A loop lysine offers its positive charge at this site on a SnoaL-like domain-containing protein, beside a helix and several largely hydrophobic strand residues. The binder is a nanobody, numbered sequentially along its chain. All structures and binding effects here come from prediction, not laboratory measurement.

Target: MTAKELVKDFYKSNAFLDSKLLDIYMHADVSLDWNSSKGFIQMNKEEMVKIIDQMSKAYHSSRIYITHLLEDNNKITVRYNHYVKTIENPREEMILANFMVIWEIKDEKLYRGFQMSQLS

Starting nanobody: QVQLVESGGGLVQAGGSLRLSCAASGSISNMIEVGWYRQAPGKQREVVATSYFGYFTFYADSVKGRFTISRDNDKNTVDLQMNNLKPEDTADYYCRAVRGSPRGRSTDYWGQGTQVTVSS

This is the structural model for those sequences.
Amino acid sequence: MTAKELVKDFYKSNAFLDSKLLDIYMHADVSLDWNSSKGFIQMNKEEMVKIIDQMSKAYHSSRIYITHLLEDNNKITVRYNHYVKTIENPREEMILANFMVIWEIKDEKLYRGFQMSQLS
Amino acid sequence: QVQLVESGGGLVQAGGSLRLSCAASGSISNMIEVGWYRQAPGKQREVVATSYFGYFTFYADSVKGRFTISRDNDKNTVDLQMNNLKPEDTADYYCRAVRGSPRGRSTDYWGQGTQVTVSS
């Protein structure tokens, strides 16, 4: 699986609602730096598991719409929109944010992420 | 339409504690953001604490470690526990809720406010 295919597969997976899937995609020493509209967040793998576990309690569906997927050497850039439906209002889809992220790949896993988002 | 009503404000000595509560007249489950803002006399309204996506919490630097936001979707309430209060915390405190939509943020709800005065 190429680096580009690995990243695409991750964002199309159910990993955003099922933390058990993270081991398929994430390096054990993964980190994500995220500049959001509300502030800076840095996450390791354990923190990602906690976030996904809490998201699964609030949302019954998660849909990633990839607009761009670009590769330059060992770096993959993804621009995507993240949509969810809540368990309590499952007929109403809402957007969480629009994202852009650069992933660095190591040992065929996502290793370092650098993410920005807007509207959240 | 959702109405937000704040309670719990009052006069407190420096070093004391207060708990503010925001009661919503309808469901807050589909709110992309719920939180607390404040406005001191002669100053612009500023963010204090927000619960974003139900799981990401953001605190102003001036209140980190002293204030805790909590959300109860069953009771449709958003509370702000304020500990170790300082005279600088004197302000009108406002509850805010933002409804999400497929295109972003659709409706912005504000309460009428509750006054907090911290005497030295």
């Amino acid at each position: 699986m190429t680096a580009k295919e690995l990243v695409k597969d991750f964002y199309k997976s159910n990993a955003f609602l099922d933390s058990k899937l993270l081991d398929i995609y994430m390096h054990a020493d993964v980190s994500l730096d995220w500049n959001s509209s509300k502030g800076f967040i840095q996450m390791n793998k354990e923190e990602m598991v906690k976030i996904i576990d809490q998201m699964s309690k609030a949302y019954h569906s998660s849909r990633i719409y990839i607009t761009h997927l670009l590769e330059d050497n060992n770096k993959i850039t993804v621009r995507y929109n993240h949509y969810v439906k809540t368990i309590e209002n499952p007929r109403e889809e809402m957007i969480l944010a629009n994202f852009m992220v650069i992933w660095e790949i190591k040992d065929e896993k996502l290793y370092r992420g650098f993410q920005m988002s807007q509207l959240s | 339409q959702v109405q937000l009503v704040e309670s719990g404000g009052g006069l407190v000595q420096a070093g004391g504690s207060l708990r503010l509560s925001c009661a919503a007249s309808g469901s807050i489950s589909n709110m992309i953001e719920v939180g607390w803002y404040r406005q001191a006399p002669g100053k612009q309204r500023e963010v204090v604490a927000t619960s974003y996506f139900g799981y990401f919490t953001f605190y102003a630097d001036s209140v980190k470690g002293r204030f805790t936001i909590s959300r109860d979707n069953d009771k449709n309430t958003v509370d702000l526990q304020m500990n170790n209060l300082k005279p600088e915390d004197t302000a009108d405190y406002y509850c805010r809720a933002v409804r999400g939509s497929p295109r972003g943020r659709s409706t912005d709800y504000w309460g009428q406010g509750t006054q907090v005065t911290v005497s030295s």

Each variant is built on and compared with the baseline, the best design so far. Mutations are always in the binder.

## Positions 29 and 56

Q: Is predicted binding diminished by S to N at position 29 with F to G at position 56?

A: Yes, greatly, and no reliable pose emerges. In the baseline, S29 in CDR1 hydrogen-bonds to target E88, while F56 in CDR2 rests on target W34, I41 and I51. Glycine leaves nothing to cover that hydrophobic patch, a plausible cause, though neither mutation is tested alone.

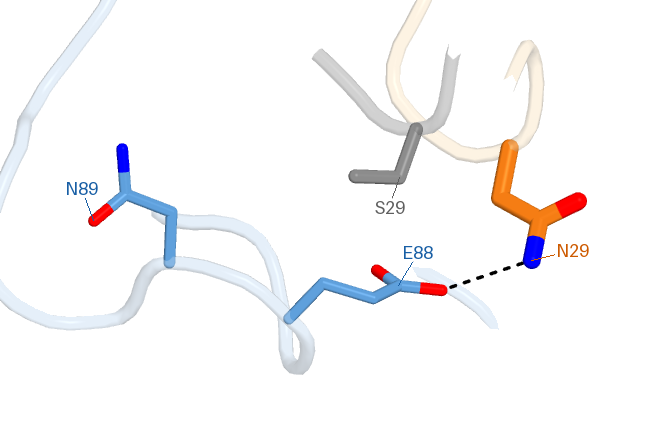
S to N at position 29 near target E88 and N89, with the old side chain gray, the new one orange and target residues blue. The close-ups each come from a single predicted structure, whose polar contacts are dashed; the text goes by what most predictions agree on, which may be fewer bonds.

## Position 53

Q: Does F to V at position 53 make a better predicted binder?

A: No, it is about the same, so the baseline stays. This CDR2 residue trades packing against target L96 and S120 for a backbone hydrogen bond to target Y59. Binder Y55 picks up the L96 contact, perhaps compensating for the missing ring.

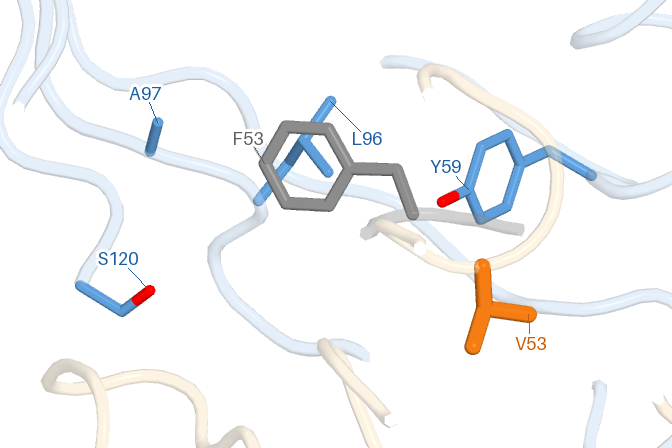
F to V at position 53, with target Y59, L96 and S120.

## Position 52

Q: Can Y to R at position 52 be regarded as beneficial for predicted engagement?

A: No, it is highly detrimental, leaving the pose uncertain. Y52 in CDR2 lies against target K38 and hydrogen-bonds to target S120. Arginine probably brings an unwelcome positive charge next to the lysine.

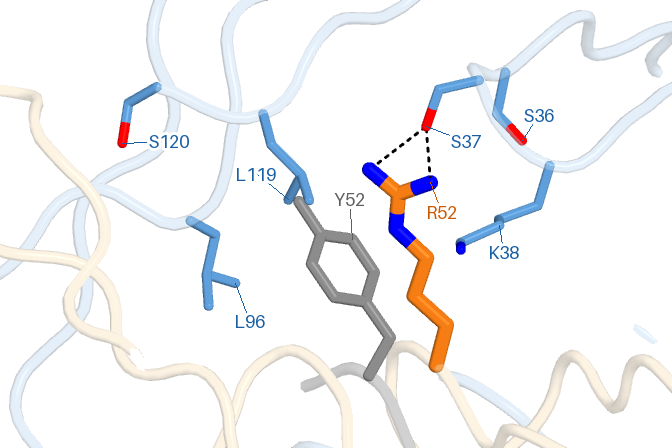
Y to R at position 52, with target K38, L119 and S120.

## Position 55

Q: Does Y to D at position 55 sacrifice predicted binding strength?

A: Yes, strength falls, and the binder cannot be placed reliably. Y55 in CDR2 leans on Q54 of the target helix. Aspartate is short and costly to shield from water, which may make it a poor partner for that surface.

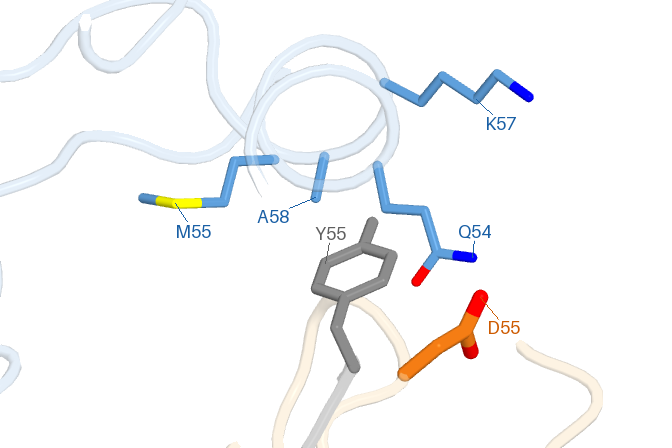
Y to D at position 55, laid onto the earlier pose, with target Q54, M55 and A58.

## Position 52 again

Q: Is modelled binding diminished by Y to N at position 52?

A: Yes, though less than with arginine, and again the pose is uncertain. Asparagine is neutral, so charge cannot be the whole story. It likely lacks the nonpolar surface that tyrosine lays against target K38 and S120.

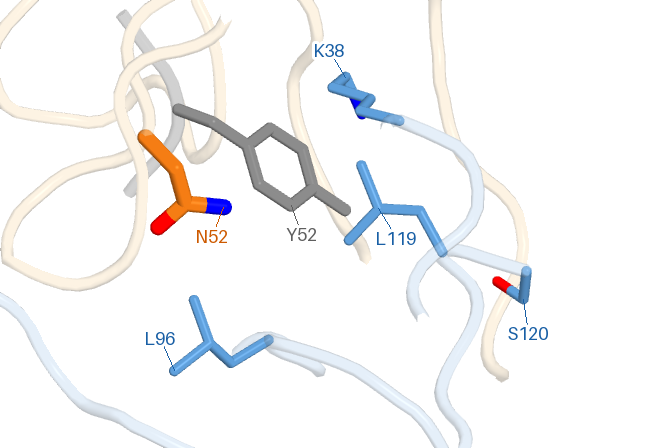
Y to N at position 52, with target K38, L96 and S120.

## Position 30

Q: Does N to E at position 30 make a better predicted binder?

A: No, a worse one, with no dependable pose. N30 in CDR1 only grazes target N89, E92 and M94. A new negative charge may be repelled by target E92 and nearby E88.

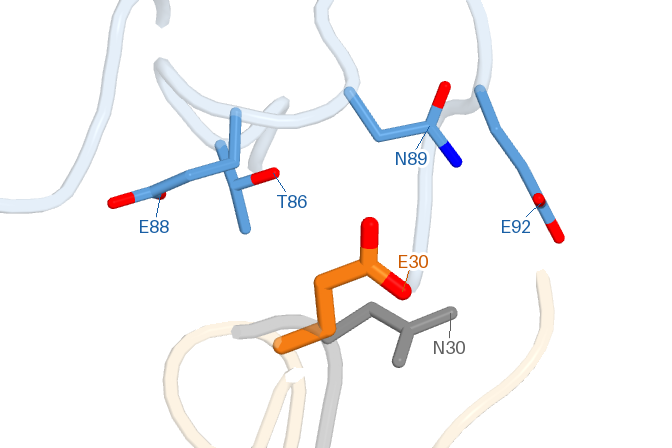
N to E at position 30, with target E88, N89 and E92.

## Position 55 again

Q: Can Y to F at position 55 be considered beneficial in the prediction?

A: No, it is inconsequential, and the baseline stays. The ring keeps target Q54 and also reaches M55, A58 and Y59. The hydroxyl seems dispensable, but broader contact brings no evident gain.

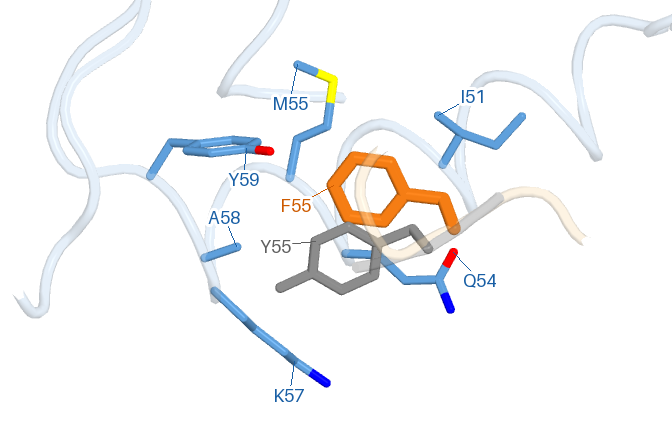
Y to F at position 55, with target Q54, M55, A58 and Y59.

## Positions 53, 58 and 104

Q: Do F to W at position 53, F to D at position 58 and G to E at position 104 sacrifice predicted strength?

A: Yes, severely, with no trustworthy pose. Baseline F53 contacts target L96 and S120, F58 in CDR2 covers target K38, G39 and I41, and G104 in CDR3 brushes target I95. Extra bulk, a lost ring or added charge could each be responsible.

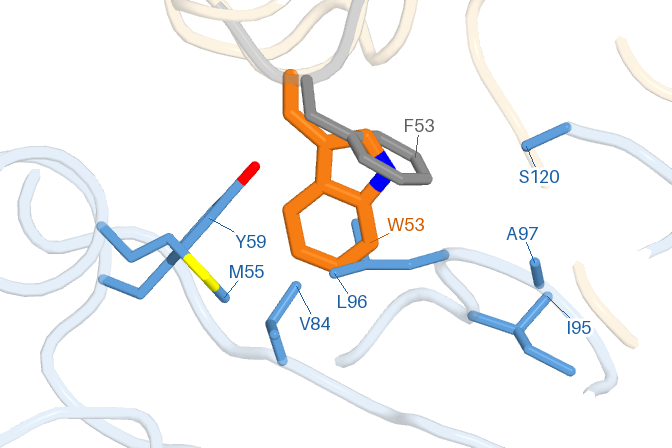
F to W at position 53, laid onto the earlier pose, with target Y59, L96 and S120.

## Position 30 again

Q: Is predicted binding diminished by N to Q at position 30?

A: No, it is enhanced, and this variant becomes the baseline. Like asparagine, glutamine only skims target N89, E92 and M94, so its own contacts do not explain the gain. Elsewhere, binder F53 leaves target L96 for A58 and T86, and binder G54 forms a backbone hydrogen bond with target M55. The contrast with similarly sized glutamate suggests that neutrality matters.

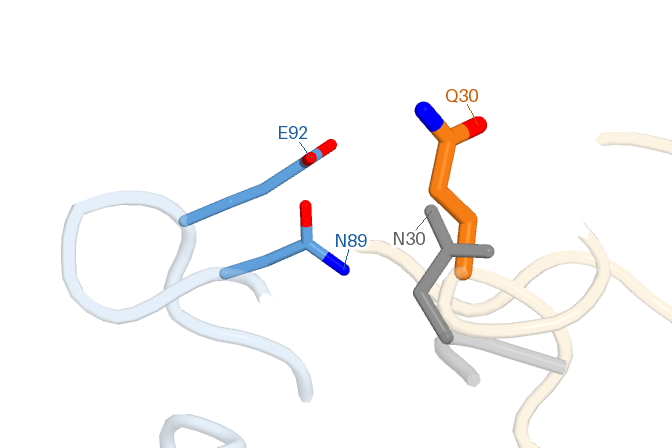
N to Q at position 30, with target N89 and E92.

## Positions 58 and 99

Q: Do F to E at position 58 and R to Y at position 99 make a better predicted binder?

A: No, a far worse one, without a credible pose. The pair removes both the F58 ring from target K38 and I41 and a salt bridge between R99 in CDR3 and target E92. Either loss could matter.

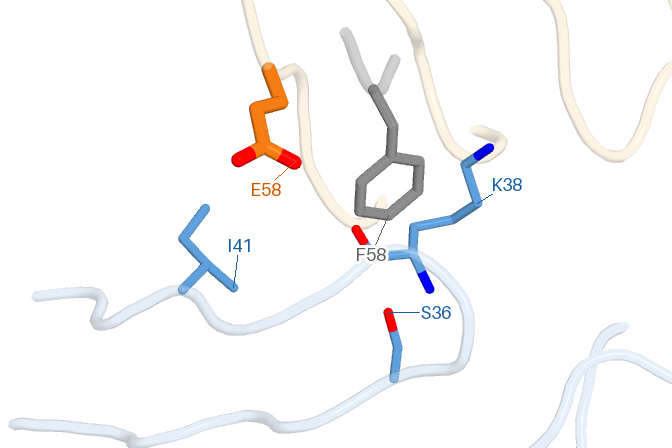
F to E at position 58, with target S36, K38 and I41.

## Position 103

Q: Can R to I at position 103 be regarded as beneficial for modelled engagement?

A: No, it is strongly detrimental, and the pose becomes unreliable. R103 in CDR3 has only glancing contact with target I95, which does not account for so large an effect.

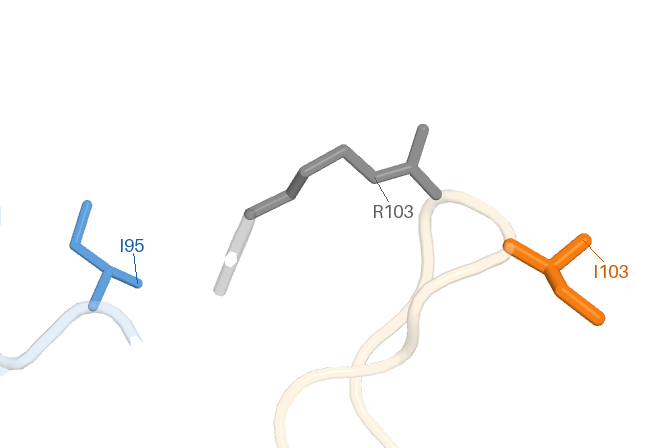
R to I at position 103, laid onto the earlier pose, with target I95.

## Positions 52, 100 and 105

Q: Do Y to L at position 52, G to S at position 100 and R to S at position 105 sacrifice predicted strength?

A: No, strength improves, and all three enter the baseline. The pose shifts, with L52 keeping target S120 and exchanging K38 for W34. In CDR3, S100 hydrogen-bonds to the backbone of target I95, whereas glycine merely brushed M94. S105 gives up arginine's hold on target L119. Leucine may supply nonpolar packing that arginine and asparagine could not, but the credit cannot be divided.

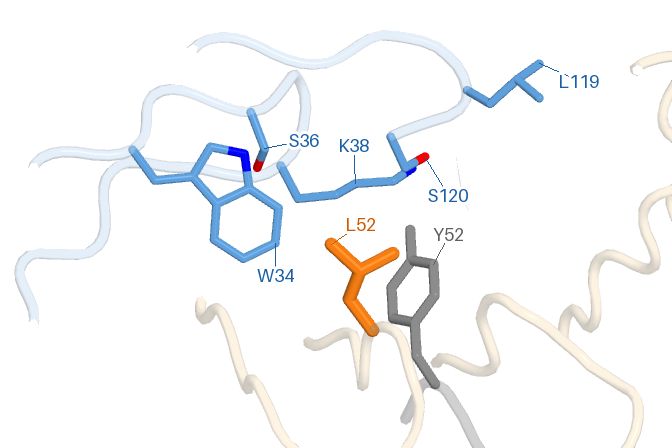
Y to L at position 52, with target W34, K38 and S120.

## Positions 58 and 104

Q: Is predicted binding diminished by F to L at position 58 with G to E at position 104?

A: Yes, sharply, and no convincing pose remains. Leucine may not match the flat ring over target K38, G39 and I41. Alternatively, glutamate may fit badly where G104 skirts target I95 and L119.

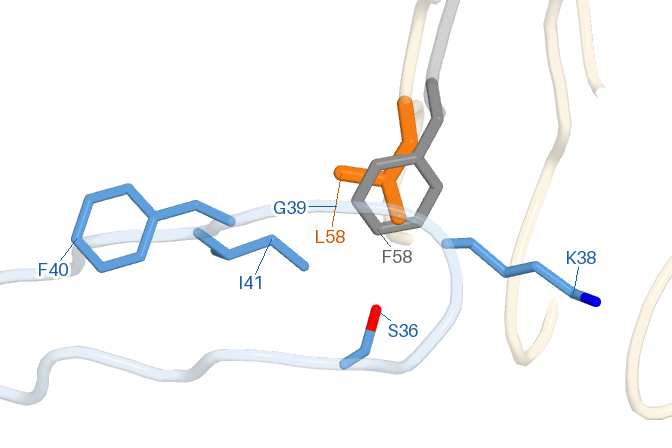
F to L at position 58, with target K38, G39 and I41.

## Position 55 revisited

Q: Does Y to I at position 55 make a better predicted binder?

A: Yes, it does, and it becomes the baseline. Isoleucine retains tyrosine's current contacts with target I51 and Q54 and adds M55. A compact hydrophobic side chain appears to suit this helix face.

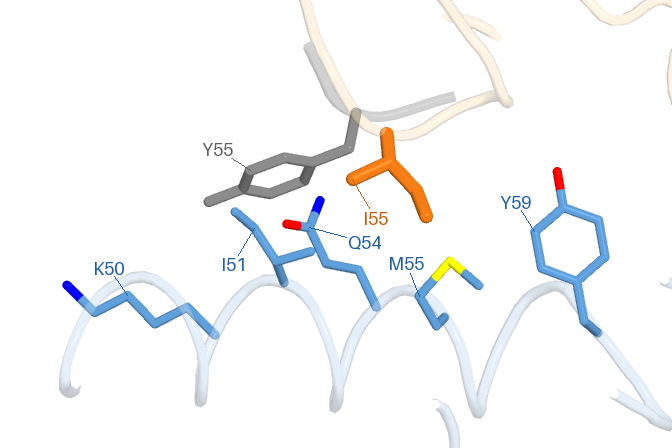
Y to I at position 55, with target I51, Q54 and M55.

## Isomers at position 55

Q: Can I to L at position 55 be considered beneficial in the prediction?

A: No, it makes little difference, so I55 stays. Leucine meets the same target I51, Q54 and M55, although binder L52 loses target W34. Aliphatic character seems more important than the branch point.

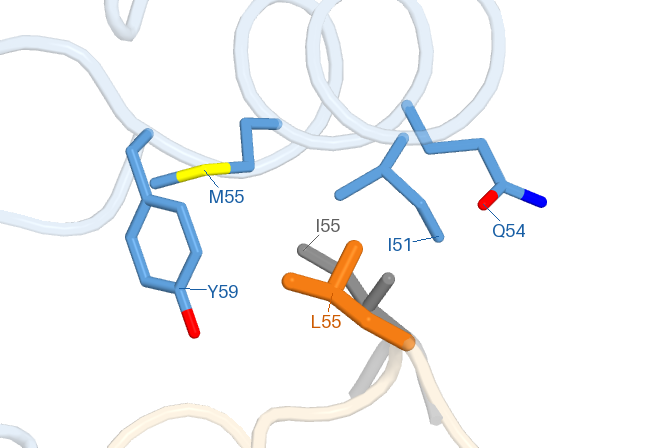
I to L at position 55, with target I51, Q54 and M55.

## Positions 53 and 54

Q: Do F to V at position 53 and G to R at position 54 sacrifice predicted strength?

A: No, strength improves, and both join the baseline. V53 keeps target L96 and the backbone hydrogen bond to Y59, while shedding target W34 and F99. Where glycine hardly reached target Y59, R54 lies along A58 and Y59 and forms a salt bridge with E88. Valine alone changed little earlier, which points toward arginine, although that baseline was different.

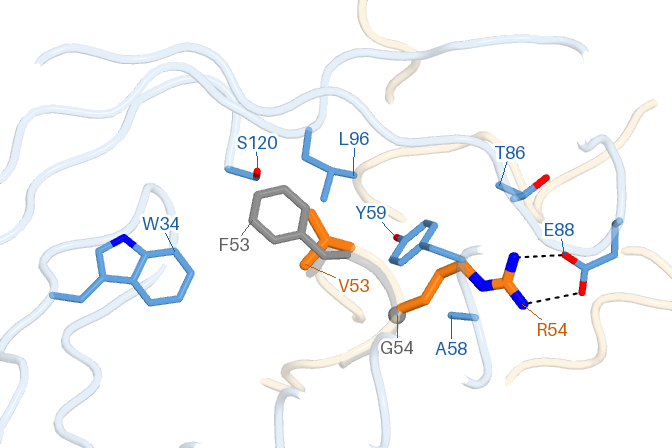
F to V at position 53 and G to R at position 54, with target A58, Y59, E88 and L96.

## Positions 50, 53 and 56

Q: Is modelled binding diminished by T to W at position 50, V to I at position 53 and F to M at position 56?

A: Yes, greatly, so the baseline stands. I53 keeps valine's contacts, but M56 holds only target W34 and I41, losing M43 and I51. W50 in CDR2 presses on target K38, which threonine scarcely met, while binder E33, Y37 and F58 lose contacts with that lysine. Crowding there or poorer hydrophobic coverage could explain the drop.

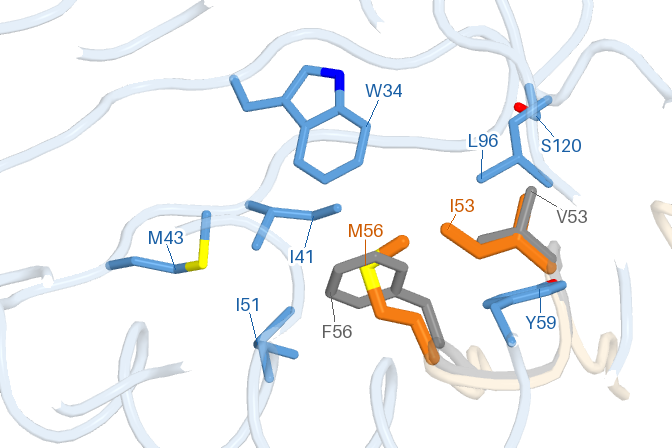
F to M at position 56 and V to I at position 53, with target W34, I41, M43, I51 and L96.

## What this target wants

The best design carries Q30, L52, V53, R54, I55, S100 and S105. It is predicted to bind far better than the start, with a confidently modelled interface.

Final nanobody: QVQLVESGGGLVQAGGSLRLSCAASGSISQMIEVGWYRQAPGKQREVVATSLVRIFTFYADSVKGRFTISRDNDKNTVDLQMNNLKPEDTADYYCRAVRSSPRGSSTDYWGQGTQVTVSS

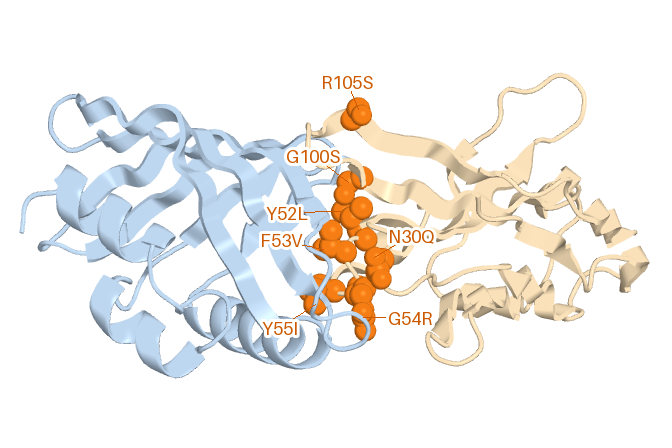
The final complex, with the target pale blue, the binder pale orange and side chains that differ from the start as orange spheres.

The predictions favor a largely hydrophobic CDR2: leucine or tyrosine at 52, valine or phenylalanine at 53 by target L96, and isoleucine or leucine at 55 against the helix. F56 covers target W34, I41, M43 and I51, while F58 joins binder E33 and Y37 around target K38. Both rings look worth keeping, though they are only ever replaced alongside other mutations.

Around this core, the favored design places neutral Q30 by target N89 and E92, positive R54 by target E88, and small, polar S100 at the backbone of target I95. The predictions argue against acidic residues at 30 or 55, arginine or asparagine at 52, and isoleucine in place of R103, however slight that arginine's contact appears.